Student: How does a binder cover a site that mixes charged side chains, polar loops and exposed hydrophobic groups? The target is NrdI, the class Ib ribonucleoside-diphosphate reductase assembly flavoprotein from Bacillaceae, and the design is a 72-residue minibinder.

Target sequence: MTLIAYYSKTGNTRRFVDKLDQSAVEITPGLTLEQPFVLVTPTYNFGQVPLEVTEFLYRNGDHLTAVIGAGNRVWADNYARAGRLVAEQYNVPLLGEIELAGTTQETENIRERLRLLDD

Starting binder: SKEREERILGLKDDLQYFQAEYPIFLKALAALQAAGEPEDESNPDVPTSKIREMYEKFISLMIQKIKALEAQ

In silico complex, binder last:
């Protein structure tokens, strides 16, 4: 069983996380976790990690095990860039990238990758 | 299809957010200009005039994408 920590400004990422049927917690100011977690992060307009996610990871990054990036393809080269930046910065696997609330195929691929992490 | 409807909803949610944020950005910029303050350079790789262009382009592209999906 995997704990998901996520941030969602517009609701798209929350809808995706709800599909995963995993224990989940929404990132809020000051949230502290004492167990391993997988991050789901959207990307800001200009390819940046949301400040809320950056501050959360400053406090909790030692527990980060993997990242899932969410994005909107209308941002082109910046699509889902926040997930790639976090995975690189924290040296953890990027499990995948999803568009908006995640297609059926994207969601199924993520579920399979989460199962493999639990092994 | 149900997946297409979810995609339309997702694009509409993003569009609503950026449509709400853009006039707030423009108002803040106008206030700085009226006070004689320099433009905000909090992101040194993306100048303010580029940010305006990016907002307008992305809003237009989201509207176009939603219309295309609704027409299918």
């Amino acid at each position: 069983m995997t704990l998901i920590a996520y941030y969602s400004k517009t609701g798209n990422t929350r809808r995706f996380v709800d599909k995963l049927d995993q224990s989940a917690v929404e990132i809020t100011p000051g949230l502290t976790l004492e167990q391993p977690f997988v991050l789901v992060t959207p990307t800001y307009n200009f390819g940046q990690v949301p400040l809320e996610v950056t501050e959360f990871l400053y406090r909790n990054g030692d527990h980060l095990t993997a990242v899932i990036g969410a994005g909107n393809r209308v941002w082109a080269d910046n699509y889902a860039r926040a997930g790639r930046l976090v995975a690189e910065q924290y040296n953890v696997p990027l499990l995948g990238e999803i568009e908006l609330a995640g297609t059926t195929q994207e969601t199924e691929n993520i579920r399979e990758r989460l199962r493999l992490l639990d092994d | 299809s149900k997946e297409r409807e979810e995609r339309i909803l997702g694009l509409k949610d993003d569009l609503q957010y950026f449509q709400a944020e853009y006039p707030i950005f423009l108002k803040a910029l106008a206030a700085l200009q009226a006070a004689g303050e320099p433009e905000d350079e909090s992101n040194p790789d993306v100048p303010t005039s580029k940010i305006r262009e990016m907002y307008e382009k992305f809003i237009s592209l989201m509207i176009q994408k939603i219309k295309a999906l609704e027409a299918q």

Tutor: It has to bury the hydrophobic groups while leaving the polar ones with partners or access to water. Here the binder's first helix runs along the largely polar part, and its second meets the target's Phe46, Val74 and Trp75. None of these binders has been made or assayed; structures and outcomes alike are predictions.

Student: What happens with leucine in place of the binder's Met62?

Tutor: The mutant ranks about the same, so the starting design remains the baseline, our best so far. Either side chain rests against the target's Val74 from the second helix, suggesting that both suit this hydrophobic spot. A hydrogen bond from the binder's Asp14 to the target's Thr10 disappears without evident cost.

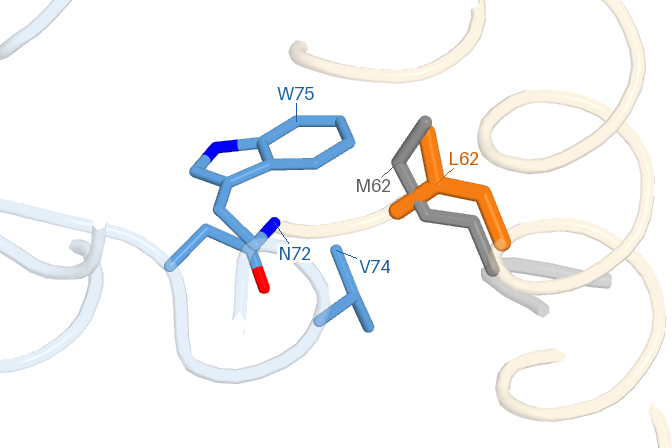
Leucine (orange) in place of Met62 (gray), with the target's Asn72, Val74 and Trp75 in blue. Dashes in these pictures mark polar contacts in a single prediction; the discussion ignores those that don't recur across predictions.

Student: And arginine in place of the binder's Glu3?

Tutor: That ranks worse. Near the start of the first helix, glutamate lies against the target's Thr103 and hydrogen-bonds to the backbone of its Thr104. Arginine cannot be placed reliably, so its contacts are unknown, but its side chain cannot accept a backbone hydrogen bond as a carboxylate can.

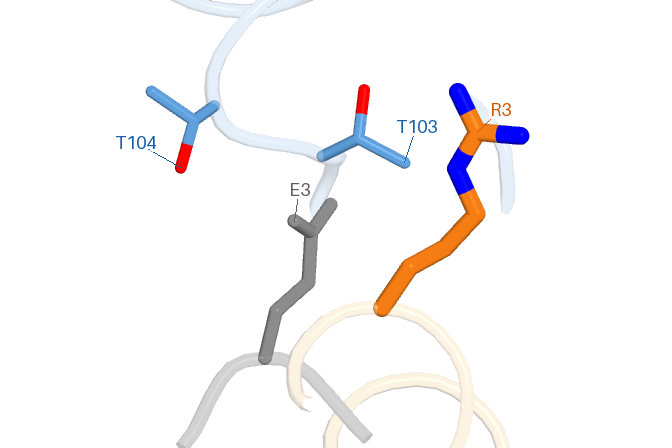
Arginine in place of Glu3, with the target's Thr103 and Thr104.

Student: What about alanine in place of the binder's Phe18?

Tutor: It ranks better and becomes the baseline. Phenylalanine reaches from the first helix to the target's Trp75, whereas alanine makes no lasting contact. Elsewhere, the binder's Asn43 gains a hydrogen bond to the backbone of the target's Asn45 and contact with its Gln48, while the binder's Asp45 pairs with the target's Arg81. Removing the ring may let the binder settle differently.

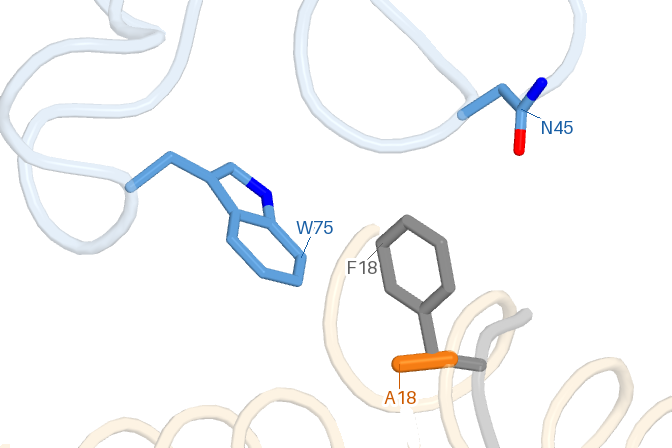
Alanine in place of Phe18, with the target's Asn45 and Trp75.

Student: How does valine in place of the binder's Arg7 fare?

Tutor: It ranks level with the baseline and is not kept. Arginine, on the first helix, forms a salt bridge with the target's Glu99, while valine only grazes its Leu100. The binder's Val46 also loses contact with the target's Phe46. The bridge seems dispensable here, perhaps because water competes for both charges.

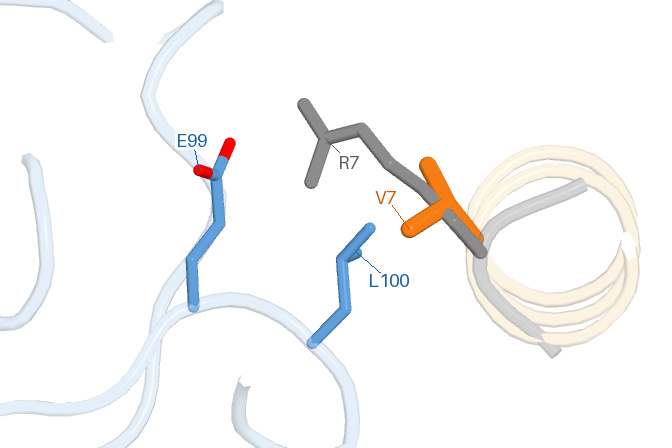
Valine in place of Arg7, with the target's Glu99 and Leu100.

Student: In the binder's loop, what does isoleucine in place of Val46 do?

Tutor: The ranking hardly moves, so valine stays. Both residues lean on the target's Phe46, and the extra carbon brings no apparent benefit. The binder's Asn43 loses its hydrogen bond and its Asp45 loses the salt bridge, so neither looks essential.

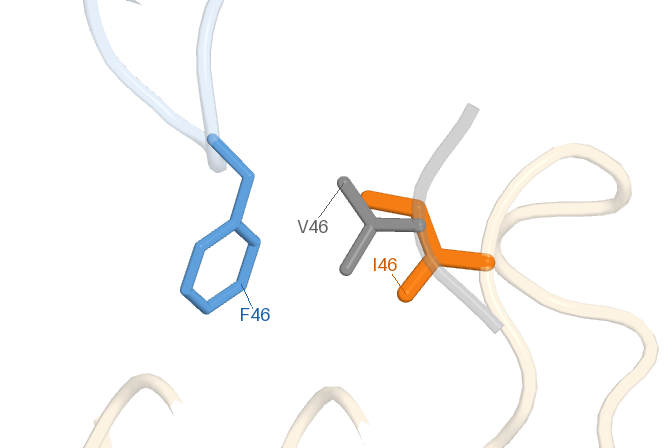
Isoleucine in place of Val46, with the target's Phe46.

Student: What of tyrosine in place of the binder's Glu3?

Tutor: This mutant ranks worse. Tyrosine lies against the target's Thr103 but lacks glutamate's hydrogen bond to the backbone of Thr104. Together with the arginine result, that suggests a carboxylate suits this spot, where a target helix begins and backbone amides tend to need partners.

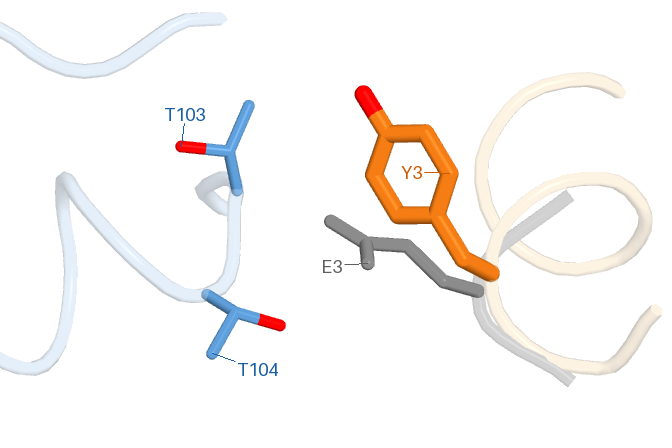
Tyrosine in place of Glu3, with the target's Thr103 and Thr104.

Student: And histidine in place of the binder's Arg7?

Tutor: It ranks neither better nor worse, and arginine stays. Histidine gives up the salt bridge but sits against the target's Glu99 and Leu100, which may be an even trade.

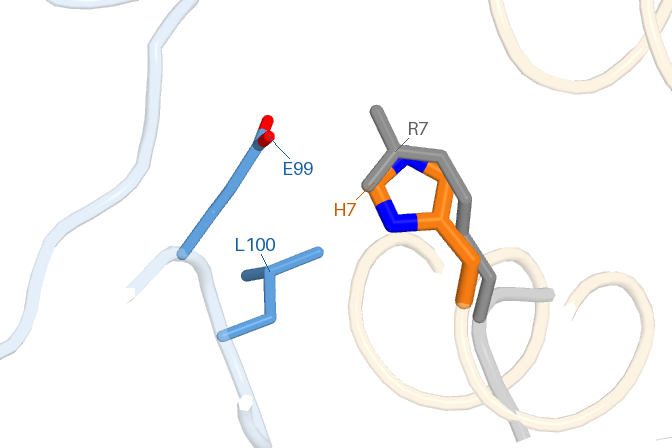
Histidine in place of Arg7, with the target's Glu99 and Leu100.

Student: What follows from glutamate in place of the binder's Leu9?

Tutor: The design ranks worse. Leucine, on the first helix, lies along the target's Arg15. Glutamate keeps that contact and adds a salt bridge, but the binder's loop loses its links through Asn43 and the bridge to the target's Arg81. Those losses, or the cost of stripping water from a carboxylate, may outweigh the new pairing.

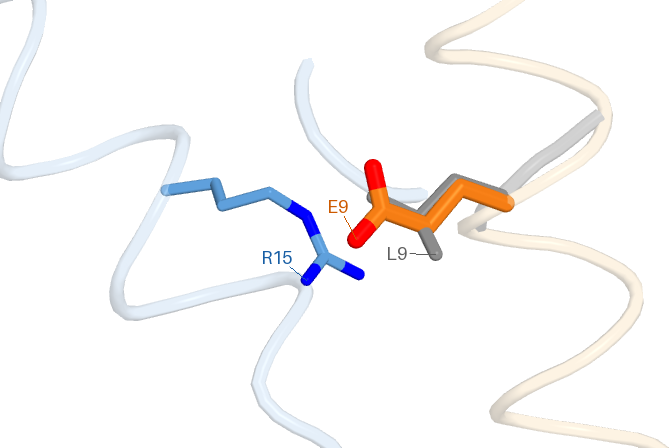
Glutamate in place of Leu9, with the target's Arg15.

Student: On the binder's second helix, what about glutamine in place of Ile51?

Tutor: This ranks better, and the mutation joins Ala18 in the baseline. Both side chains touch the target's Phe46. The binder's Pro44 now meets the target's Gln48, and the binder's Tyr55 hydrogen-bonds to the target's Asn45, while the binder's Asn43 contacts and Asp45 salt bridge disappear. Glutamine may suit a partly exposed edge, offering methylenes to the ring and an amide to water.

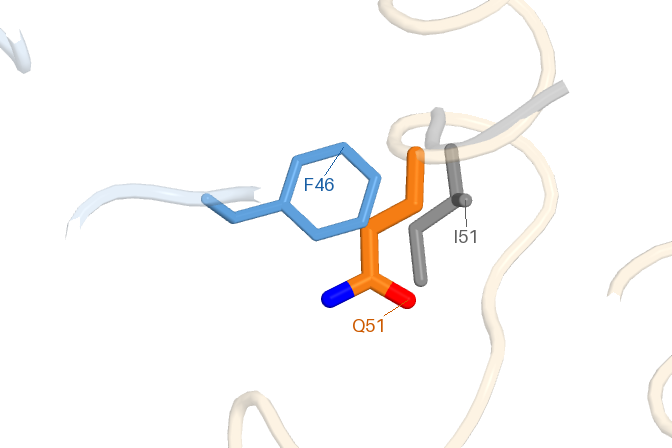
Glutamine in place of Ile51, with the target's Phe46.

Student: How about leucine in place of the binder's Arg7?

Tutor: It ranks worse. In this baseline, arginine both pairs with the target's Glu99 and rests on its Leu100, which leucine merely brushes. Valine also loses the bridge, without penalty on the earlier baseline, so the contacts do not fully explain the difference.

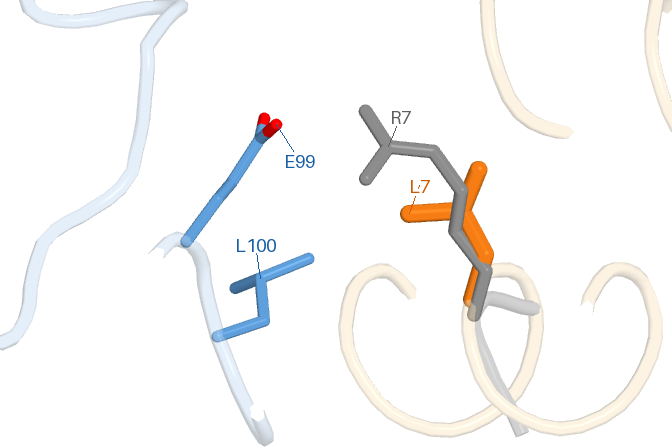
Leucine in place of Arg7, with the target's Glu99 and Leu100.

Student: What does asparagine in place of the binder's Asp13 do?

Tutor: The ranking is essentially unchanged, and aspartate stays. This first-helix position trades a salt bridge with the target's Arg15 for contact with its Thr10 and hydrogen bonds to that residue's backbone and to Asn12. The binder's Glu6 gains a backbone hydrogen bond with the target's Arg15 but leaves its Lys19 and Ala101, and the binder's Glu3 loses its hydrogen bond. Gains and losses plausibly cancel.

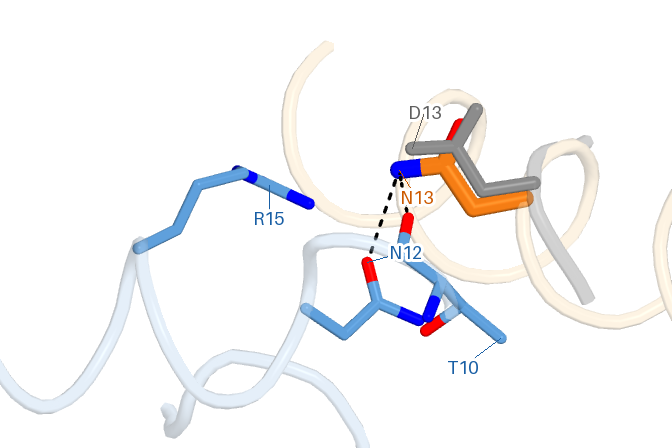
Asparagine in place of Asp13, with the target's Thr10, Asn12 and Arg15.

Student: And lysine in place of the binder's Leu11?

Tutor: That mutant ranks far worse. Leucine on the first helix meets the target's Leu100, a hydrophobic match, while the prediction gives no trustworthy placement for lysine. A likely cause is the cost of bringing a charge into a nonpolar contact.

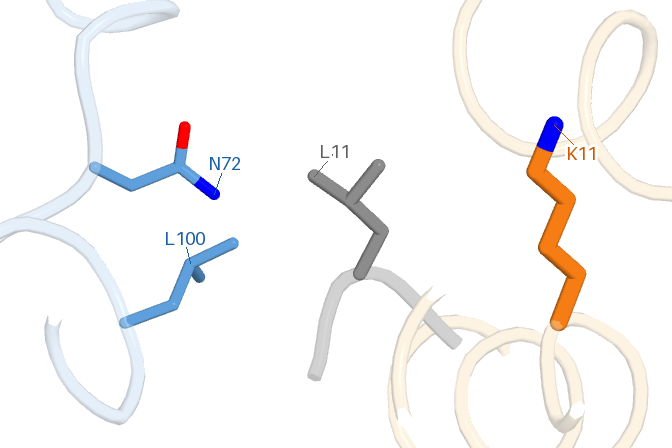
Lysine in place of Leu11, overlaid on the earlier design's pose, with the target's Asn72 and Leu100.

Student: What happens with tryptophan in place of the binder's Glu6?

Tutor: It ranks worse than the baseline. Glutamate, on the first helix, pairs with the target's Lys19 and touches its Ala101, whereas tryptophan lies against its Arg15. A compact acid probably suits this positively charged patch better than a bulky neutral ring.

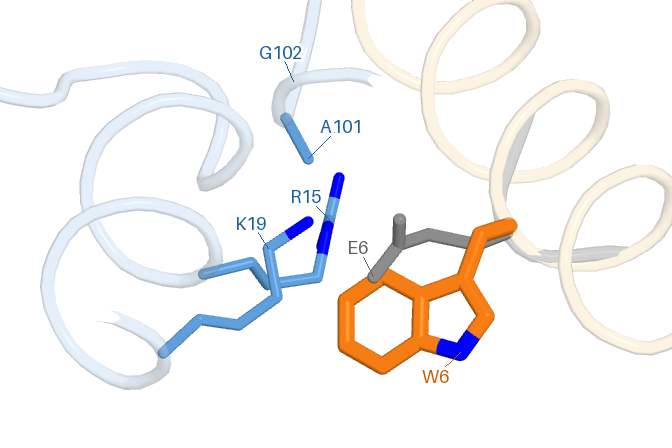
Tryptophan in place of Glu6, with the target's Arg15, Lys19, Ala101 and Gly102.

Student: What about asparagine in place of the binder's Asp45?

Tutor: The two rank about equally, so the baseline stands. Either loop residue hydrogen-bonds to the target's Gln48, a neutral partner that apparently needs no charge opposite it.

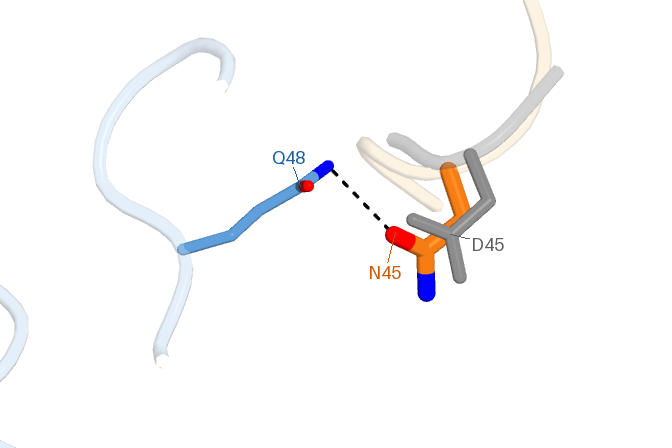
Asparagine in place of Asp45, with the target's Gln48.

Student: How does threonine in place of the binder's Tyr17 fare?

Tutor: It ranks worse. From the first helix, tyrosine covers the target's Lys9 and Thr10, but threonine reaches only Lys9, and the binder's Tyr55 loses its hydrogen bond. The binder's Asp13 gains contact with the target's Thr10, and the binder's Glu21 pairs with that same Lys9, yet these seem not to replace the ring's broad surface.

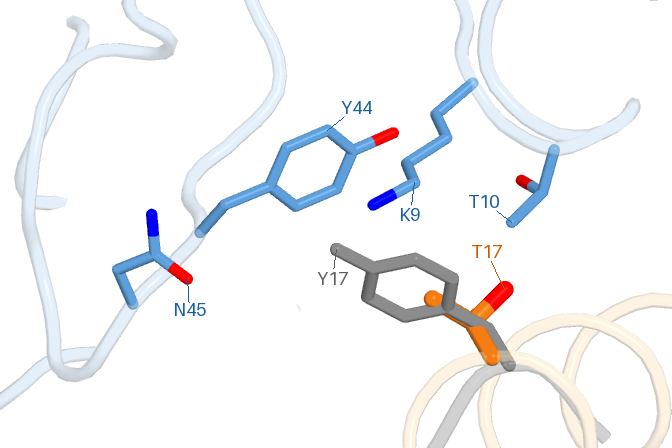
Threonine in place of Tyr17, with the target's Lys9, Thr10, Tyr44 and Asn45.

Student: And alanine in place of the binder's Phe58?

Tutor: The mutant ranks far better and becomes the baseline. Alanine, on the second helix, still touches the target's Val74 and Trp75, as phenylalanine does. In addition, the binder's Phe25 reaches the target's Phe46, and the binder's Tyr55 reaches the target's Trp75. The large ring may act as a spacer whose removal lets other side chains close in.

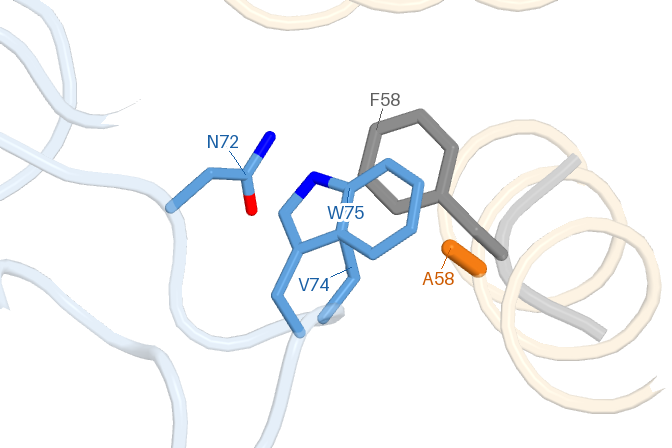
Alanine in place of Phe58, with the target's Asn72, Val74 and Trp75.

Student: What of phenylalanine in place of the binder's Tyr17?

Tutor: It ranks much the same, and tyrosine stays. Both rings cover the target's Lys9, Thr10 and Tyr44, and only the hydrogen bond to Lys9 is lost. Set beside threonine, this suggests that the ring matters more than the hydroxyl.

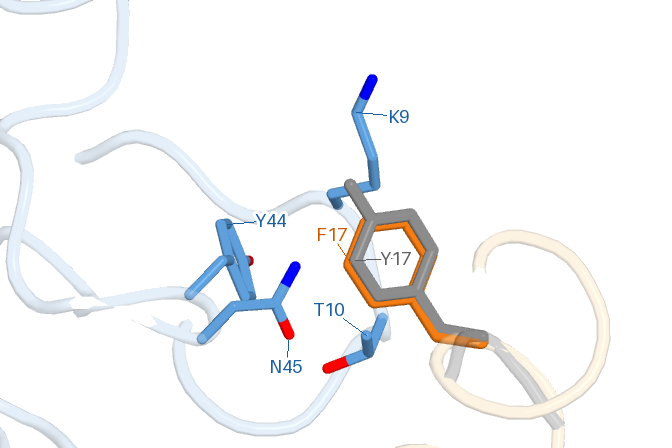
Phenylalanine in place of Tyr17, with the target's Lys9, Thr10, Tyr44 and Asn45.

Student: Which design comes out best overall?

Tutor: The one with alanine in place of Phe18, glutamine in place of Ile51 and alanine in place of Phe58. It ranks far better than the start, and its interface is predicted with confidence.

Final binder: SKEREERILGLKDDLQYAQAEYPIFLKALAALQAAGEPEDESNPDVPTSKQREMYEKAISLMIQKIKALEAQ

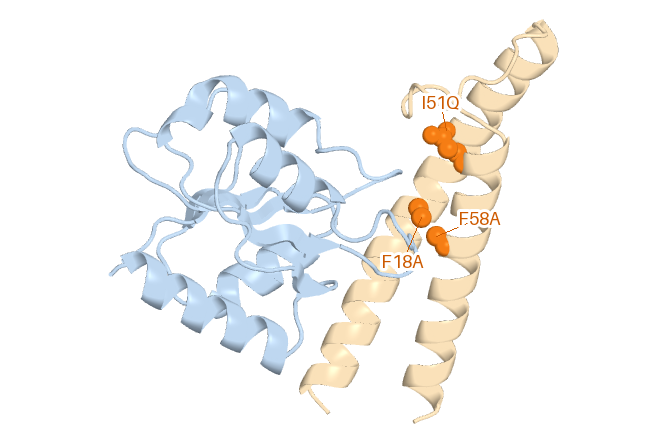
The final complex, with the target pale blue, the binder pale orange and the side chains that differ from the start as orange spheres.

Student: So what does this target want from a binder?

Tutor: On the binder's first helix, the predictions favor glutamate at 3 for the target's Thr104 backbone and at 6 for its Lys19. They favor leucine at 9 along the target's Arg15, leucine at 11 against its Leu100, and an aromatic ring at 17 over its Lys9, Thr10 and Tyr44. The binder's Gly10 and Asp14 also hydrogen-bond to the target's Asn12, although no mutant probes them.

Around the target's Val74 and Trp75, the predictions favor small side chains at binder positions 18 and 58, with hydrophobic neighbors at 61 and 62. The target's Phe46 is covered by the binder's Phe25, Gln51, Met54 and Tyr55. Binder positions 13, 45, 46 and 62 tolerate conservative mutations, while 7 accepts valine or histidine but, on a later baseline, not leucine.

For predicted binding, avoid a positive charge at binder position 11 and phenylalanine at 58 above all. Also avoid bulk at 18, replacing the acids at 3 and 6, losing the ring at 17, and assuming that an added salt bridge, as at 9, must help.